The target is the sulfurtransferase TusD of insect endosymbionts.

Target sequence: MILNYCMMVNSPAYGKQQTKTALQFAKTLLKCNHHINTIFFYQDGVTNANCLHTSASDEINIVLAWCQLAQKFKIKLNICVSASIRRGIINTEQTKLFNIKNTSSGNIQPDFNLVGLGSFAQELFICNRFIQF

Starting nanobody (VHH), numbered sequentially along the chain: QVQLVESGGGLVQPGGSLRLSCAASRSIDSNFLVGWYRQAPGKERESVASHYEGEPDYYADSVKGRFTISRDNAKNTVYLQMNSLKPEDTAVYYCTTLNFKTGEKSWGQGTQVTVSS

Nothing here is measured at the bench: the structures and all effects on binding are a model's predictions.

The first candidate changes leucine 98 to phenylalanine in the binder's CDR3, and it is computed to be strongly favorable. Leu98 rests against target Leu124, whereas Phe98 also reaches target Phe130. Elsewhere, binder Glu55, Tyr58 and Phe100 gain contacts with target Leu117, Ser119 and Phe120, respectively. The flat aromatic ring probably fills this hydrophobic patch better than leucine does. This candidate becomes the parent sequence.

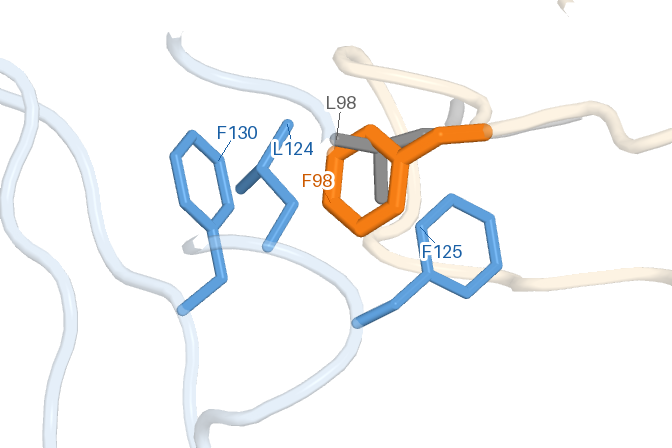
Leucine 98 to phenylalanine, with the old side chain in gray, the new one in orange, and target Leu124, Phe125 and Phe130 in blue. The close-ups each come from a single predicted structure, whose polar contacts are dashed; the text counts only contacts that most of the models share.

In CDR2, mutating tyrosine 58 to leucine is computed to be unfavorable. Tyr58 lies across target Gly118 and Ser119, but Leu58 meets only Gly118, and the backbones of binder Arg45 and Ser47 lose their hydrogen bonds to target Gln122. A broad ring may cover these small helix residues more fully. The parent sequence keeps Tyr58.

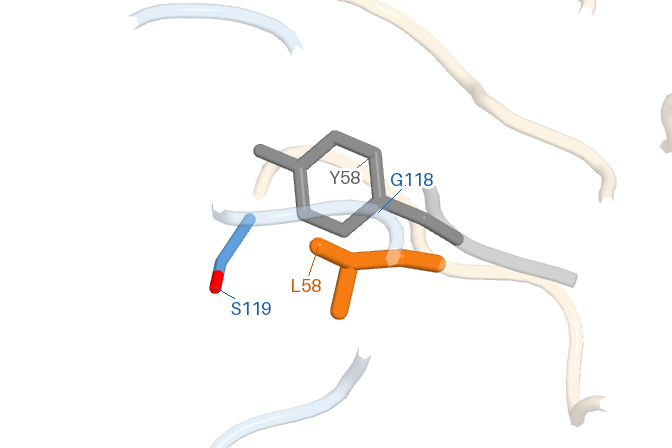
Tyrosine 58 to leucine, beside target Gly118 and Ser119.

The next candidate takes phenylalanine 98 to tryptophan and is computed to be strongly unfavorable. Phe98 sits against target Leu124 and Phe130, but with Trp98 the binder cannot be placed reliably, so there are no new contacts to compare. The double ring may be too large for the space, and the mutation is dropped.

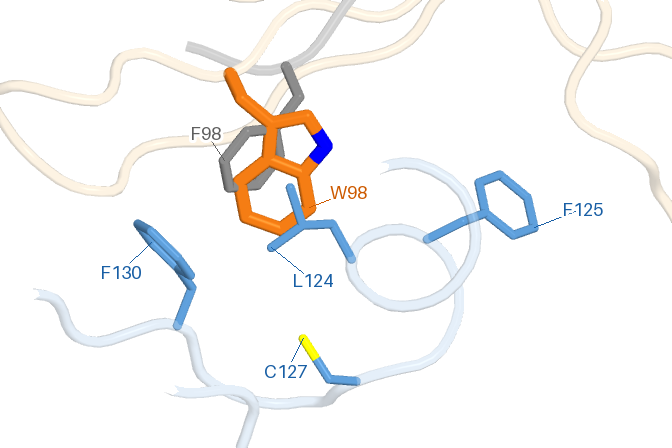
Phenylalanine 98 to tryptophan, with target Leu124, Phe125, Cys127 and Phe130.

Changing phenylalanine 98 to valine is computed to be unfavorable. Val98 retains target Leu124 and touches Phe125, but it no longer reaches Phe130. Binder Tyr58 and Phe100 part from target Ser119 and Phe120, and the backbone bond from binder Arg45 to target Gln122 disappears. Valine is suitably nonpolar but seems too short to replace the ring, so Phe98 stays.

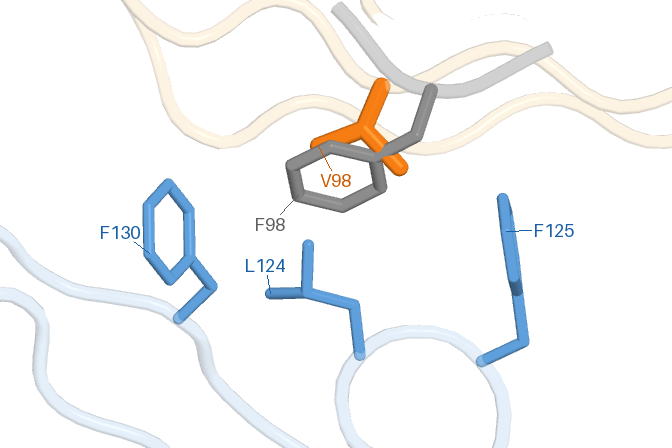
Phenylalanine 98 to valine, near target Leu124, Phe125 and Phe130.

The CDR2 mutation of glutamate 55 to serine is computed to be strongly unfavorable. On the target, Glu55 hydrogen-bonds to Tyr42 and Ser82, lies against Tyr42 and Leu117, and forms a salt bridge with Arg86. Ser55 merely grazes target Gly118. The binder shifts, bringing its Tyr58 against target Gln122 while its Arg45 and Ser47 lose their backbone bonds to that residue. Serine is probably too short to anchor the loop here and is not kept.

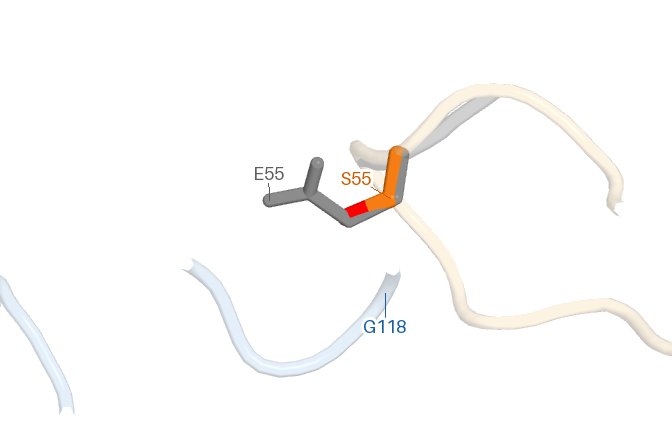
Glutamate 55 to serine near target Gly118, with the old binder laid onto the new pose.

In CDR3, phenylalanine 100 to tyrosine is computed to be highly unfavorable. Phe100 nestles among target Met8, Leu117, Phe120, Leu124 and Phe130, and its backbone hydrogen-bonds to target Gln132. Tyr100 yields no dependable bound structure. Its added hydroxyl may find neither room nor a polar partner in this nonpolar pocket. The parent sequence is unchanged.

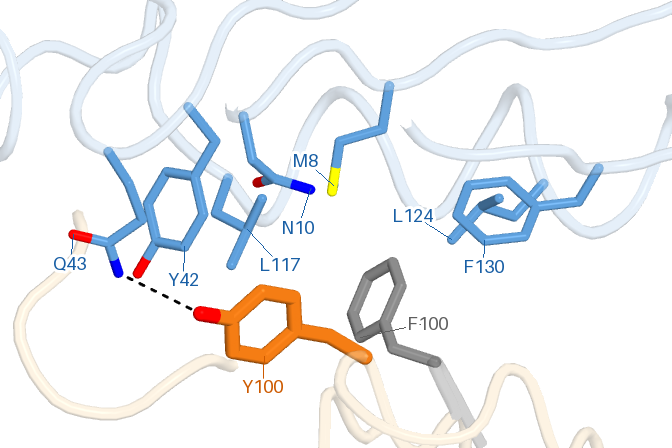
Phenylalanine 100 to tyrosine, among target Met8, Asn10, Tyr42, Gln43, Leu117, Leu124 and Phe130.

A candidate with leucine 33 to phenylalanine, in CDR1, is computed to be unfavorable. Leu33 touches only target Ala121, while Phe33 adds target Leu117, Phe120 and Leu124. The binder moves, and its Ser50 and Tyr58 meet target Leu117 and its Phe98 meets target Phe120. However, framework Tyr37 leaves target Phe125, and framework Arg45 and Ser47 lose their bonds to target Gln122. The larger ring appears to gain contacts by unseating the framework, and Leu33 is retained.

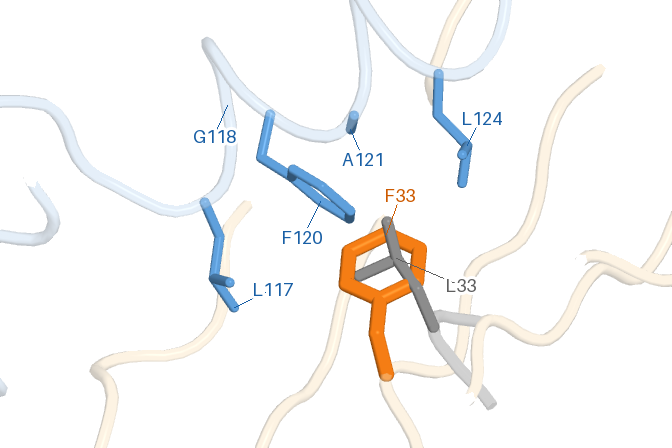
Leucine 33 to phenylalanine, with target Leu117, Gly118, Phe120, Ala121 and Leu124.

Mutating phenylalanine 100 to asparagine is computed to be strongly unfavorable. Where Phe100 occupies the pocket around target Met8, Leu124 and Phe130, Asn100 leaves the binder's position uncertain. A small polar amide is presumably a poor substitute for a buried ring, since it must shed water for little return. The mutation is discarded.

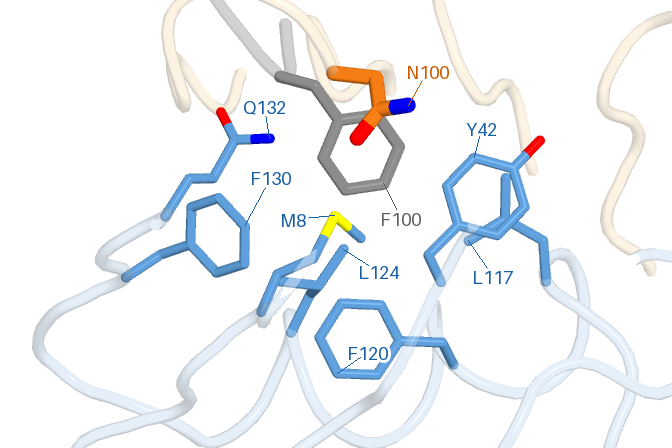
Phenylalanine 100 to asparagine, among target Met8, Tyr42, Leu117, Phe120, Leu124, Phe130 and Gln132.

In CDR2, tyrosine 52 to isoleucine is computed to be unfavorable by a wide margin. Tyr52 spans target Tyr42 and Leu117, while Ile52 holds only Leu117. That target leucine gains a contact from binder Leu33 but loses one from binder Glu55, and the backbone bonds from binder Arg45 and Ser47 to target Gln122 break. Losing the contact between the two tyrosines may account for part of the cost. Tyr52 remains.

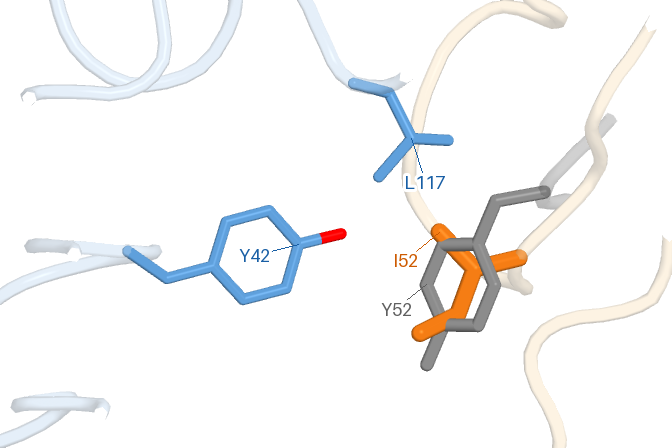
Tyrosine 52 to isoleucine, beside target Tyr42 and Leu117.

Shortening glutamate 55 to aspartate is computed to be strongly unfavorable. Asp55 still hydrogen-bonds to target Tyr42 and Ser82 and leans on Tyr42, but it loses target Leu117 and the salt bridge to target Arg86. The shorter chain may hold its charge at the interface without reaching a compensating partner. The parent sequence keeps glutamate.

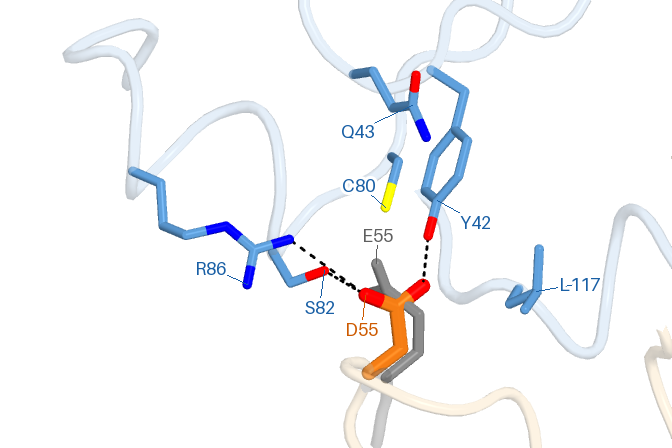
Glutamate 55 to aspartate, with target Tyr42, Gln43, Cys80, Ser82, Arg86 and Leu117.

At the same position, glutamate 55 to leucine is computed to be roughly neutral. Of glutamate's contacts, Leu55 preserves only the packing against target Tyr42. Binder Leu33, Ser50 and Tyr58 close on target Leu117, while binder Tyr37 loses target Ala121 and Phe125 and binder Arg45 loses target Gln122. Glutamate's polar bonds therefore seem replaceable, perhaps because leucine offers nonpolar packing that serine and aspartate cannot. With no gain, Glu55 stays.

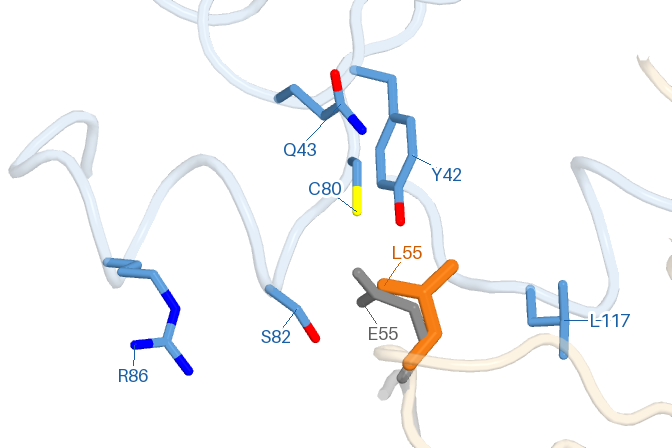
Glutamate 55 to leucine, with target Tyr42, Gln43, Cys80, Ser82, Arg86 and Leu117.

The CDR3 mutation of glutamate 104 to aspartate is computed to be favorable. Neither residue makes lasting contact with the target. Hydrogen bonds are lost from binder Tyr37 to target Ala121 and from binder Arg45 and Ser47 to target Gln122, so the contacts do not explain the gain. Asp104 joins Phe98 in the parent sequence.

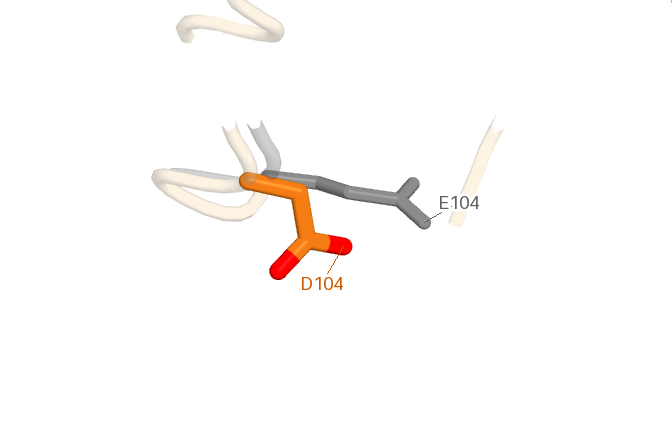
Glutamate 104 to aspartate, with no target residue close enough to be drawn.

Changing serine 50 to asparagine in CDR2 is computed to be favorable. Ser50 only brushes target Gly118, whereas Asn50 settles against it and hydrogen-bonds to its backbone. Binder Glu55 gains contact with target Leu117, while binder Tyr52 loses target Tyr42. Glycine leaves the helix backbone accessible, and the longer amide side chain probably benefits by reaching it. Asn50 is carried forward with Phe98 and Asp104.

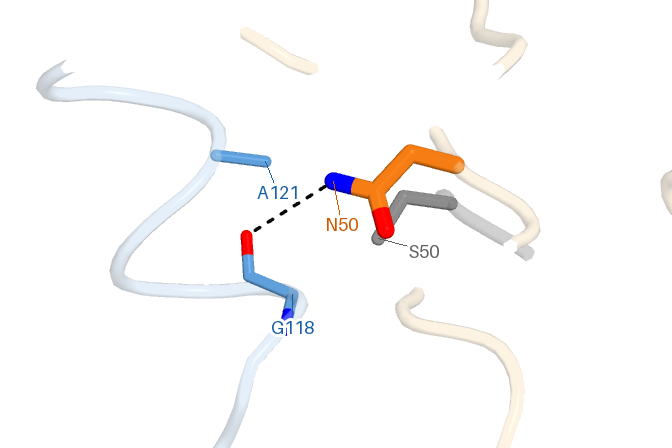
Serine 50 to asparagine, next to target Gly118 and Ala121.

On this parent sequence, phenylalanine 98 to threonine is computed to be highly unfavorable. Phe98 now contacts target Leu124, Phe125 and Phe130, of which Thr98 keeps only Leu124. Binder Asn50, Tyr58 and Thr96 lose contacts with target Gly118, Gln122 and Phe125, respectively, and new contacts from binder Tyr37, Arg45 and Tyr52 do not compensate. Threonine likely combines valine's short reach with a hydroxyl ill suited to the patch. It is not adopted.

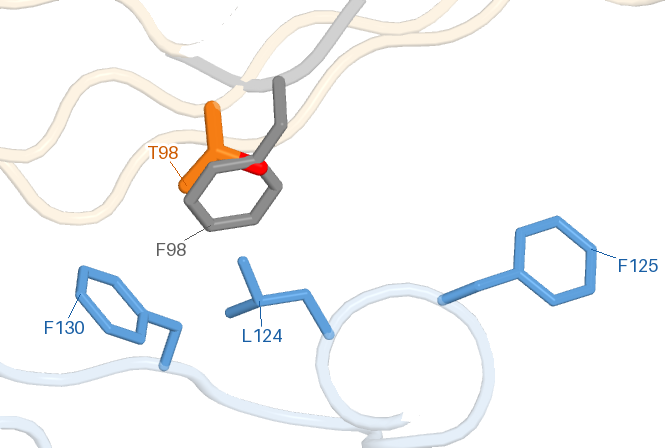
Phenylalanine 98 to threonine, near target Leu124, Phe125 and Phe130.

A candidate carrying phenylalanine 98 to methionine is computed to be strongly unfavorable. Met98 keeps target Leu124 and Phe130 but loses Phe125, and binder Phe100 trades target Phe130 for Leu117. Reaching Phe130 is evidently not enough, and a rigid ring of phenylalanine's size may support the neighboring Phe100 better than a flexible chain does. Phe98 is kept.

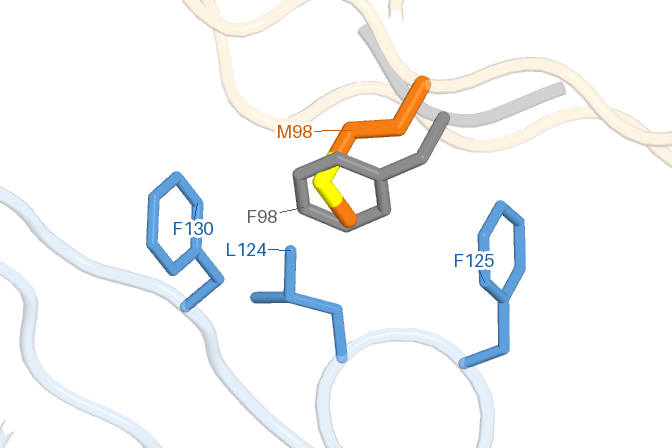
Phenylalanine 98 to methionine, beside target Leu124, Phe125 and Phe130.

In CDR3, lysine 105 to arginine is computed to be unfavorable. Both side chains lie against target Phe125 and hydrogen-bond to the backbone of target Leu124 and Cys127, at a helix end where exposed carbonyls generally suit a positive charge. Arg105 adds a bond to the backbone of target Asn128, and binder Tyr52 regains target Tyr42. These gains leave the outcome unexplained. Lys105 remains.

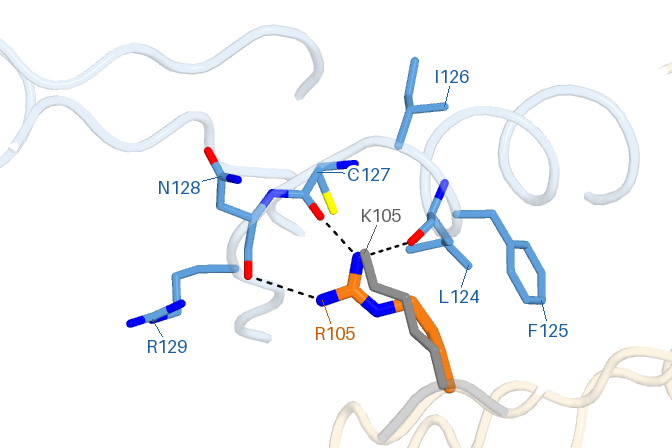
Lysine 105 to arginine, with target Leu124, Phe125, Ile126, Cys127, Asn128 and Arg129.

Mutating phenylalanine 100 to valine is computed to be strongly unfavorable. Val100 preserves the backbone bond to target Gln132 and the contact with target Phe130, but loses target Met8 and Leu124. Binder Asn50 also releases target Gly118, and binder Glu55 leaves target Leu117. Valine probably underfills the pocket, loosening CDR2 as well. The parent sequence stands.

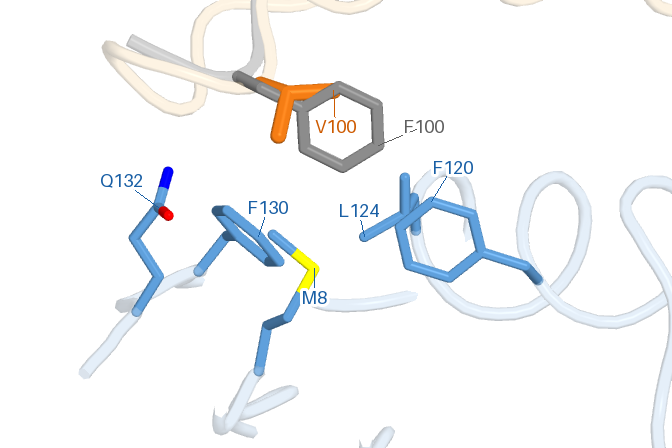
Phenylalanine 100 to valine, among target Met8, Phe120, Leu124, Phe130 and Gln132.

The best design combines serine 50 to asparagine, leucine 98 to phenylalanine and glutamate 104 to aspartate. It is computed to be strongly favorable relative to the starting nanobody, and its interface is predicted with confidence.

Final sequence: QVQLVESGGGLVQPGGSLRLSCAASRSIDSNFLVGWYRQAPGKERESVANHYEGEPDYYADSVKGRFTISRDNAKNTVYLQMNSLKPEDTAVYYCTTFNFKTGDKSWGQGTQVTVSS

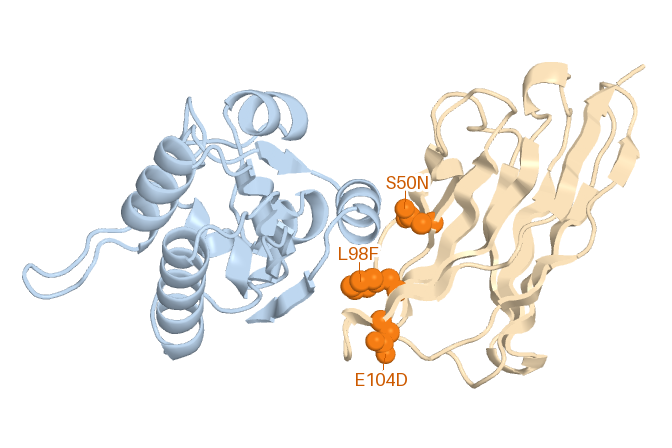
The whole final complex, with the target in pale blue, the binder in pale orange, and the side chains that differ from the start as orange spheres.

The predictions favor a binder that covers the hydrophobic surface of target Met8, Leu124, Phe125 and Phe130 with phenylalanines at CDR3 positions 98 and 100. Every alternative tried at either position is unfavorable, whether larger, smaller, more flexible or more polar. Binder Tyr37, Thr96 and Trp107, which are not varied, surround target Phe125, and lysine is preferred to arginine at binder position 105 for bonding to the nearby target backbone.

Around target Leu117, Gly118 and Ala121, the predictions favor a binder with a moderately sized leucine at 33, an asparagine at 50 that reaches the helix backbone, and tyrosine rings at 52 and 58. Binder position 55 accepts glutamate or leucine against target Tyr42, but not serine or aspartate. Aspartate is preferred at binder position 104 despite making no steady contact. The changes to avoid are altering the phenylalanine pair, replacing the CDR2 rings with aliphatic side chains, and adding bulk that displaces the binder, since extra contacts alone do not ensure stronger predicted binding.